# A helical minibinder against a bacterial DUF177 domain-containing protein

An arginine on a loop of the target, a bacterial DUF177 domain-containing protein, lends a positive charge to a site otherwise rich in glutamates and hydrophobic side chains. A 69-residue minibinder lays two helices across this site. All structures and outcomes here are computed predictions, not laboratory measurements.

Target: MLAFKILIDRLKGGHTLKIEEALDPSFLGPEEPELLFKTKVTVKGETYLTDDHLIIHLKAHTKVLIPCAICNQMTEKDLEIDNFYYTEPIEEIRGAVFDYSEALREALLIELPRTVECNGGKCPERAIIAPFLRAEARTDKTTHLPFADLDDIK

Starting binder: SARERREIRRRVREIVERMIRRDDRQIAFLLRRARRTGNPSDRAILLEEARDVLEQLEDLIAIEEALSQ

Here is the predicted structure of the unmutated complex.
């Protein structure tokens, strides 16, 4: 089976095809300082047709490197989709082949964590900056509280 | 001691400057992803995340300015 490609004719007649691949992560985009790819993207699942839709149902996993939000050390994170469920109307499929790489890319990239912190969430530099960070700004009560820590009132 | 407080202040400024540079790159990365996606729900998520990072960046800049006084 060609990577990312589903031959529609093989699904006709009610057939279900298995998908089990280790895919080169280059489809996720170019490597950047904010995102490096460590492992292939493994996918496992199946694809089939309904009366009016192509169905792709799989799970996916890869490992990426993301800089620590505090010290910038590249930190390994798993990206996992437990239930990738993609539908495409058959009338929208032009030709004999459907390529699911774009759908899978977007689904994986949206799972990227907003922030990553090295050392299991205990970056050594956190203690140095902690007195200067305004943790209450994350509650979004007001945009910027000059006295988020009551000790500042003195 | 005054020397110790000055050294801690210097280290904090260096960490904050690195975080600022990372947040700046992260915003650019999120905006590129938002531009590329064809899914409106995903675009909204990415733009909201970029706004959150921008708010953190503004807080970090304020801290950096205070440390430079």

Substituted residues are always the binder's, and the partners they touch are the target's. Each mutant is made from and compared with the parent sequence, the best design so far, and replaces it only when predicted to bind better.

## 1. Positions 15 and 18

In the first helix, Ile15 to Val shortens a side chain lying against Glu125, Ile128 and Ile129, while Arg18 to Glu reverses a charge paired with Glu125. Given both substitutions, the model expects diminished binding. Val15 misses Ile128, and Glu18 only grazes Ile70, Cys71 and Asn72. The broken salt bridge is a plausible cause.

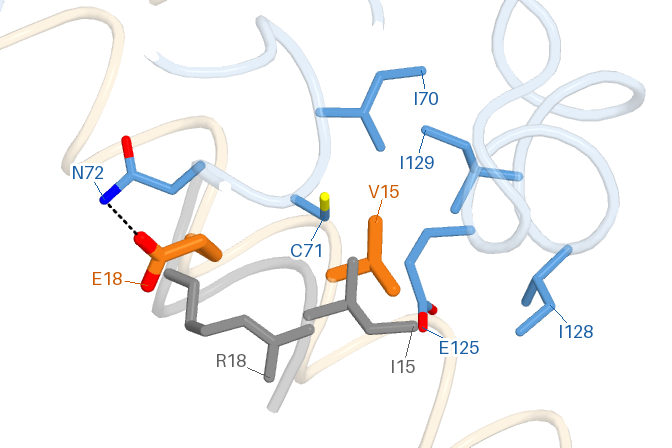
Ile15 to Val and Arg18 to Glu near Glu125, Ile128 and Ile129, with old side chains gray, new ones orange and target residues blue. Here and below, any dashes link polar atoms that lie close in one sampled model; the text counts only contacts that most of the models share.

## 2. Positions 26, 33 and 63

This mutant combines Gln26 to Arg, Arg33 to Met and, in the second helix, Ile63 to Phe. Gln26 brushes Glu34 and Arg114, Arg33 contacts Leu109 and its backbone, and Ile63 hardly reaches Phe132. The predicted outcome is an improvement, making this the parent sequence. Arg26 pairs with Glu34 and hydrogen-bonds to the Pro113 backbone, Met33 meets Leu109 and Leu112, and Phe63 nestles against Phe132, Phe147 and Leu150. Charge pairing and hydrophobic burial may both contribute.

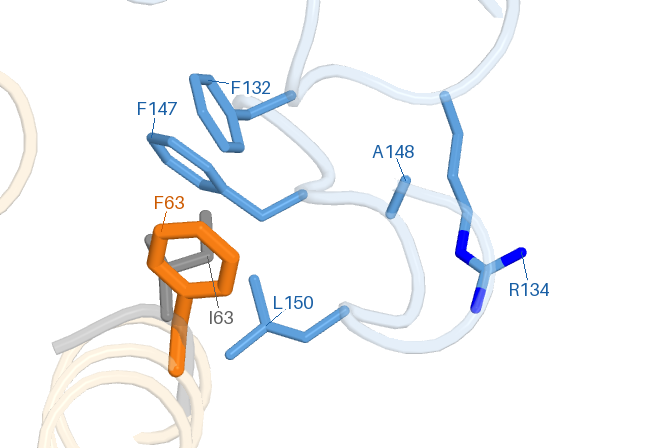
Ile63 to Phe beside the target's Phe132, Phe147 and Leu150.

## 3. Position 12

Val12 to Ala trims a first-helix residue resting on Ile128 and Phe132. With alanine in place, predicted binding is much weaker than for the parent sequence. Ala12 reaches only Phe132, and the binder's Val16 loses the target's Phe147. This hydrophobic patch probably needs valine's bulk.

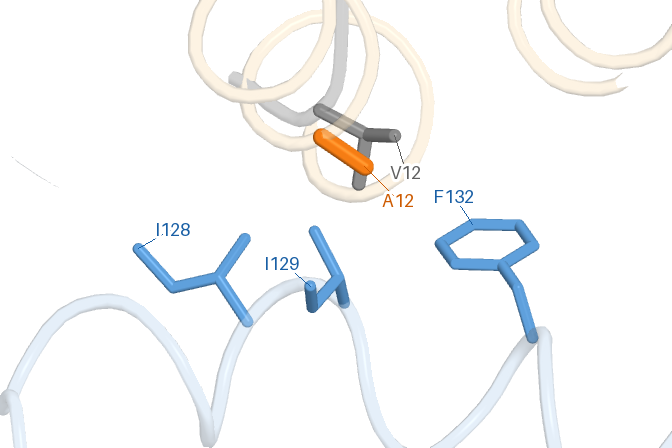
Val12 to Ala beside the target's Ile128, Ile129 and Phe132.

## 4. Positions 15, 18 and 67

Ile15 to Arg and Arg18 to Ala alter the residues lying on Ile128 and Ile129 and pairing with Glu125; Leu67 to Tyr alters a contact with Leu150. After these substitutions, the binder is predicted to bind far more loosely. No reliable pose emerges, so any explanation is tentative, but placing a charge on hydrophobic surface while deleting a salt bridge could be costly.

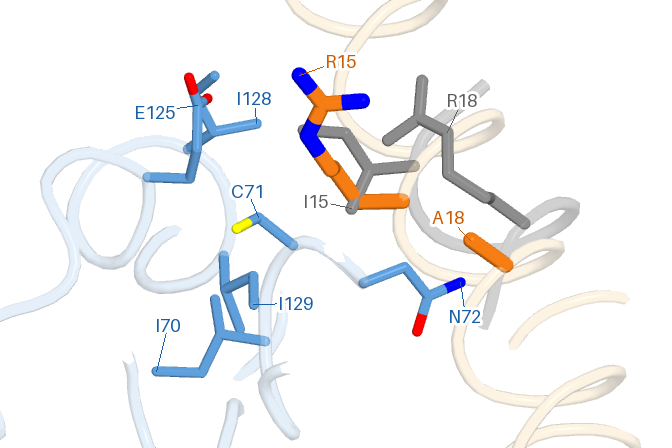
Ile15 to Arg and Arg18 to Ala near the target's Glu125, Ile128 and Ile129.

## 5. Positions 42 and 56

The second helix takes Asp42 to Lys and Gln56 to Phe. Asp42 touches Ile110 and the like-charged Glu106, while Gln56 touches His144 and hydrogen-bonds to the Leu145 backbone. As a result, much predicted affinity is lost. Lys42 keeps Ile110 without pairing with Glu106. Phe56 finds Phe147 but cannot form glutamine's hydrogen bond, which may explain part of the loss.

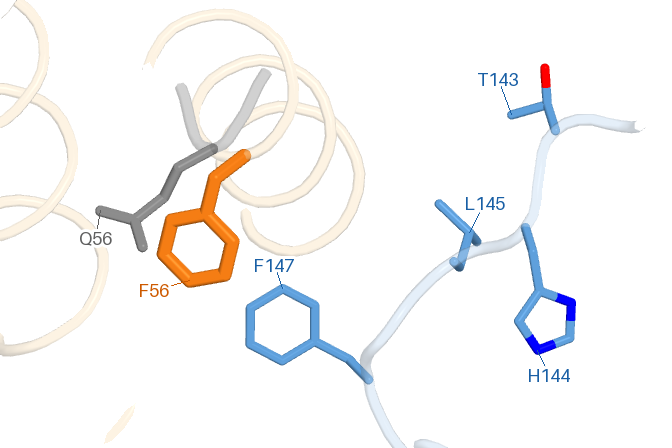
Gln56 to Phe near the target's His144, Leu145 and Phe147.

## 6. Positions 46 and 49

Leu46 to Phe and Glu49 to Ile change second-helix residues that respectively rest on Ile110 and pair with Arg114. Modelling suggests much poorer binding. Phe46 moves to Leu109, Ile49 touches Arg114 without a salt bridge, and the binder's Phe29 and Met33 leave Leu112. The larger ring may disturb neighbouring packing, and the missing charge may add to the cost.

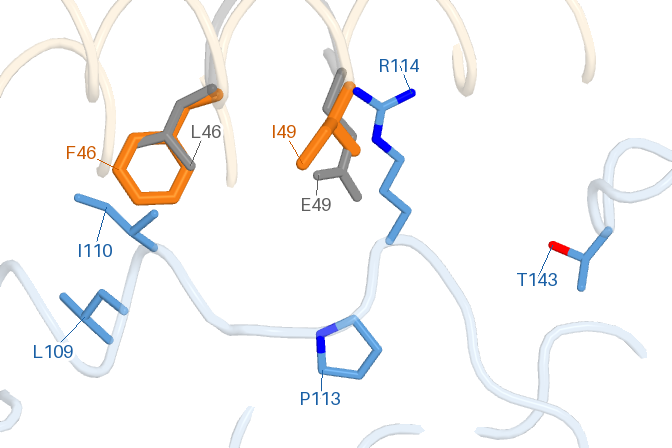
Leu46 to Phe and Glu49 to Ile near the target's Leu109, Ile110 and Arg114.

## 7. Positions 19 and 33

Met19 to Phe and Met33 to Gln replace first-helix methionines, one against Ile70 and Phe147, the other against Leu109 and Leu112. Given this pair, the model expects greatly diminished binding and settles on no dependable pose. A rigid ring may fit poorly at 19, or a polar amide may be ill suited to the leucines.

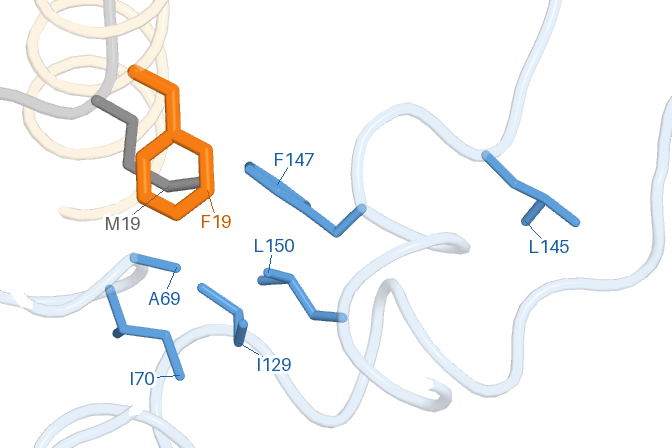
Met19 to Phe near the target's Ile70, Ile129 and Phe147.

## 8. Position 22

Arg22 to Trp replaces a first-helix residue that hydrogen-bonds to the Pro67 backbone and touches Ala69 and Asn72. The computed outcome is a large loss. Trp22 contacts Glu34, Ile66 and Arg114, but the binder shifts, pulling its Ile15 and Arg18 off the target's Glu125. The bulky ring seems to gain contacts at the expense of the helix's placement.

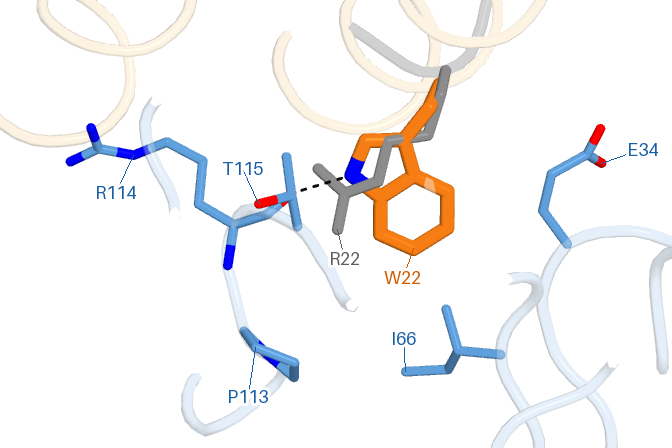
Arg22 to Trp near the target's Glu34, Ile66 and Arg114, with the old binder laid onto the new pose.

## 9. Position 33

Met33 to Leu puts a branched side chain where methionine meets Leu109 and Leu112. With leucine in place, predicted binding is stronger, and this mutant becomes the parent sequence. Leu33 only skims those leucines, while the binder's Gly38 gains a backbone hydrogen bond to Glu106. The direct contacts do not explain the gain.

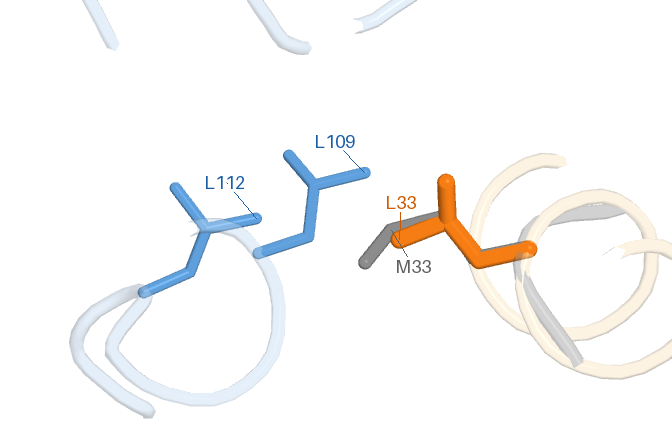
Met33 to Leu beside the target's Leu109 and Leu112.

## 10. Position 29

Phe29 to Leu removes a first-helix ring spanning Glu32, Glu34, Leu35 and Leu112. After this substitution, the binder is expected to bind more loosely. Leu29 retains only Glu34, suggesting that the broad aromatic face is needed to reach the target's leucines.

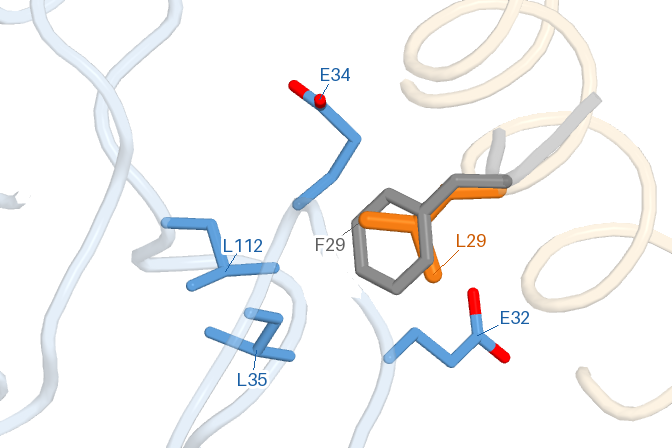
Phe29 to Leu among the target's Glu32, Glu34, Leu35 and Leu112.

## 11. Positions 36, 66 and 67

Arg36 to Lys changes a residue with a backbone hydrogen bond to the like-charged Arg105. Ala66 to Val and Leu67 to Tyr enlarge C-terminal residues touching Leu150. As a result, predicted affinity falls. Lys36 keeps the hydrogen bond, Val66 has no stable partner, and Tyr67 meets Phe132. The pose shifts and the binder's Phe63 loses Leu150, perhaps because the helix end is crowded.

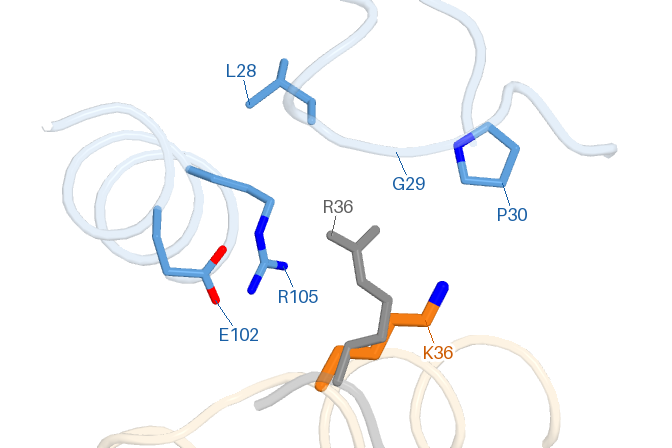
Arg36 to Lys near the target's Pro30, Glu102 and Arg105.

## 12. Positions 30, 38 and 42

This mutant carries Leu30 to Phe, Gly38 to Arg and Asp42 to Asn. Leu30 has no lasting contact, Gly38 in the connecting loop makes a backbone hydrogen bond to Glu106, and Asp42 touches Ile110 near that same glutamate. Modelling suggests better binding, so this becomes the parent sequence. In a shifted pose, Phe30 lies against Arg114, Arg38 pairs with Glu102, and Asn42 hydrogen-bonds to Glu106. Relieving repulsion on this acidic helix plausibly helps, though no substitution is isolated.

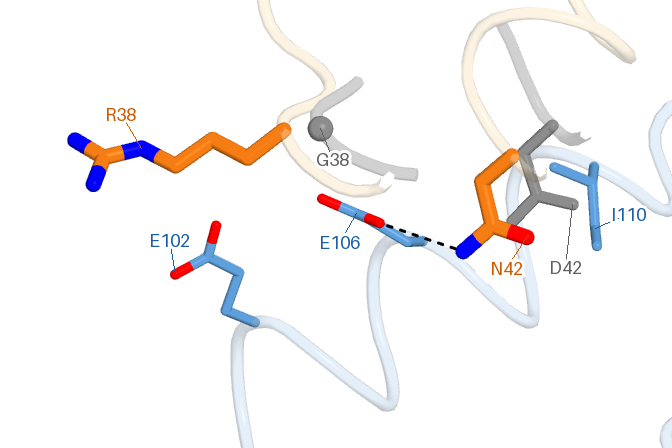
Gly38 to Arg and Asp42 to Asn beside the target's Glu102, Glu106 and Ile110.

## 13. Positions 11, 26 and 38

Arg11 to Tyr, Arg26 to Ile and Arg38 to Gln remove positive charges. Arg11 grazes Ile128, Arg26 pairs with Glu34 and hydrogen-bonds to the backbone of Glu34, Pro113 and Arg114, and Arg38 pairs with Glu102. Given all three, the model expects weaker binding. Tyr11 settles on Ile128 and Gln38 hydrogen-bonds to Glu102, but Ile26 merely touches Glu34. Losing Arg26's polar network is the likeliest cost.

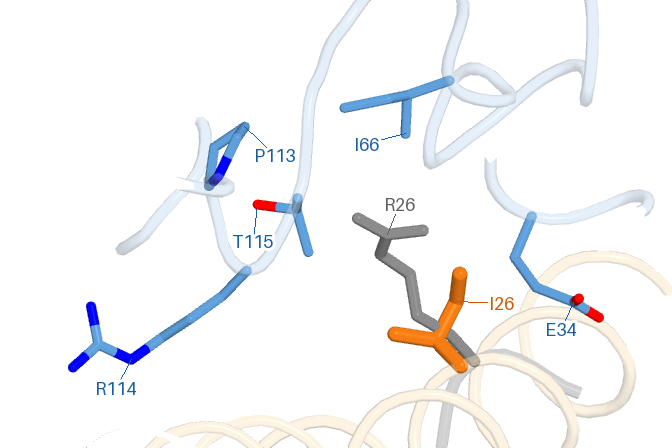
Arg26 to Ile near the target's Glu34, Pro113 and Arg114.

## 14. Positions 36, 52 and 66

Arg36 to Ile, Asp52 to Glu and Ala66 to Glu alter residues that respectively bond through the backbone to Arg105, touch Arg114 and brush Glu136. The predicted outcome is essentially no change. Ile36 and Glu52 keep those contacts as the pose shifts. Glu66 hydrogen-bonds to the Leu150 backbone but approaches the like-charged Asp149, effects that may cancel.

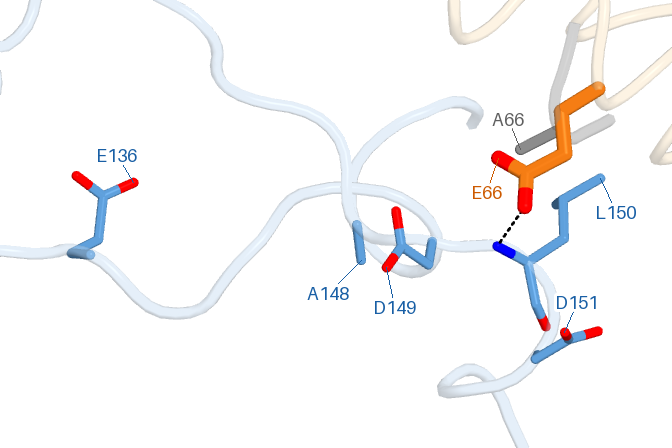
Ala66 to Glu near the target's Glu136, Asp149 and Leu150.

## 15. Position 15

Ile15 to Val, now alone, shortens the contact with Glu125, Ile128 and Ile129. With valine in place, predicted binding is about the same as for the parent sequence. Val15 still covers both isoleucines, which apparently suffices. This points to Arg18 to Glu as the first mutant's liability, although the background differs.

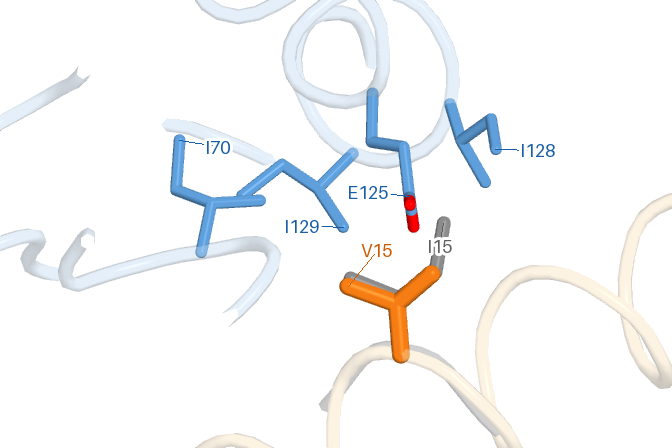
Ile15 to Val beside the target's Glu125, Ile128 and Ile129.

## 16. Position 36

Arg36 to Ser shrinks the residue whose backbone bonds to Arg105. After this substitution, the binder is expected to bind much as before. Ser36 keeps that bond and adds another to Arg105, while the binder's Arg38 loses its salt bridge to Glu102. The backbone bond survives every substitution at 36, so the side chain probably matters little.

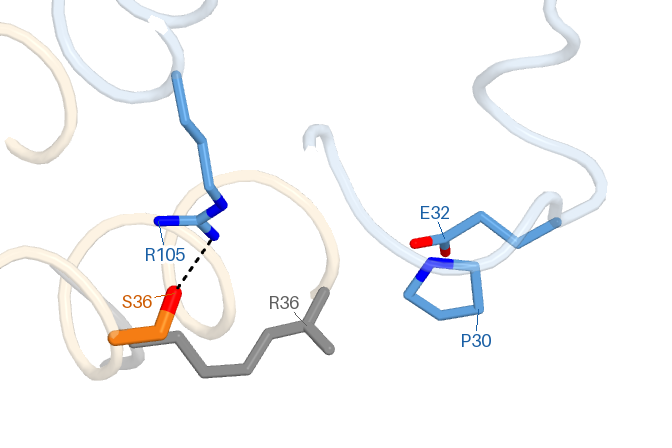
Arg36 to Ser near the target's Pro30, Glu32 and Arg105.

## 17. Positions 18, 19 and 32

The first helix takes Arg18 to Glu, Met19 to Asn and Arg32 to Ser. Arg18 pairs with Glu125 and contacts Ile70 and Asn72, Met19 rests on Ile70 and Ile129, and Arg32 pairs with the target's Glu32. As a result, predicted affinity drops steeply. Glu18 and Ser32 make little or no contact, and Asn19 touches Phe147 and the Ile70 backbone. The pose shifts, taking the binder's Arg26 away from Glu34. Lost charge pairing and hydrophobic cover probably compound.

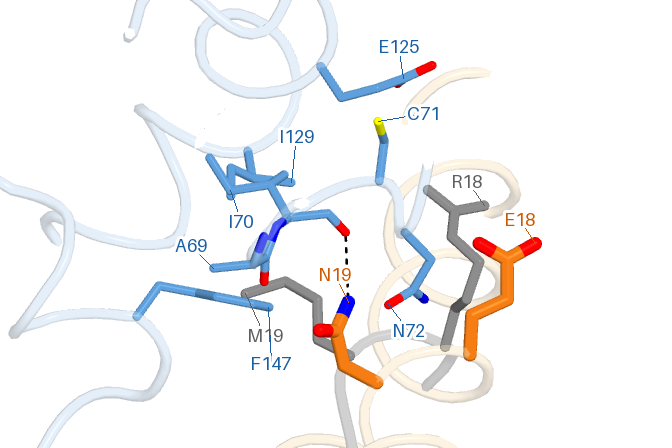
Arg18 to Glu and Met19 to Asn near the target's Ile70, Glu125 and Ile129.

## 18. Positions 23 and 25

In the first helix, Asp23 to His replaces a residue without a stable partner, and Arg25 to Lys replaces one paired with Glu34. Modelling suggests better binding, and both are kept. His23 only skims Ala69 and Thr115, and Lys25 only skims Glu34, which hardly explains the gain. The benefit may be indirect, as the binder's Arg22 now hydrogen-bonds to Asn72 and its Phe30 reaches Leu112.

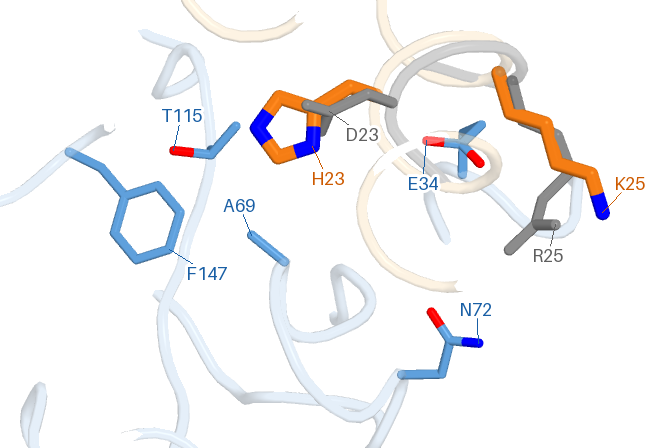
Asp23 to His and Arg25 to Lys near the target's Glu34, Ala69 and Thr115.

## What the target wants

Mutant 18 is the best design overall, with a confidently modelled interface and far better predicted binding than the start. It carries His23, Lys25, Arg26, Phe30, Leu33, Arg38, Asn42 and Phe63.

Final binder: SARERREIRRRVREIVERMIRRHDKRIAFFLRLARRTRNPSNRAILLEEARDVLEQLEDLIAFEEALSQ

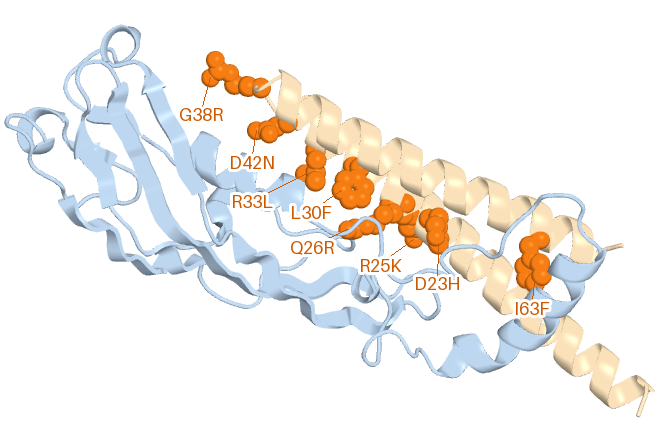
The final complex, with the target pale blue, the binder pale orange and side chains that differ from the start as orange spheres.

The predictions favor hydrophobic cover of the target's Ile70, Ile128, Ile129 and Phe132, supplied by the binder's Val12, Ile15 or Val15, Met19 and Phe63. They also favor the binder's Phe29 across the target's Leu35 and Leu112, and leucine over methionine at binder position 33.

Around these patches, the favored design places binder arginines 18, 22 and 26 against the target's Glu125, Glu34 and nearby backbone. Its Glu49 and Asp52 meet the target's Arg114, and its neutral Asn42 faces Glu106. Many of these preferences rest on combined substitutions, while binder position 36 appears tolerant.

The clearest things to avoid, each predicted to be costly on its own, are alanine at binder position 12, tryptophan at 22 and leucine at 29. With less certainty, the predictions discourage giving up Arg18, Met19 or Arg26, altering Leu46 and Glu49 together, or putting tyrosine at 67.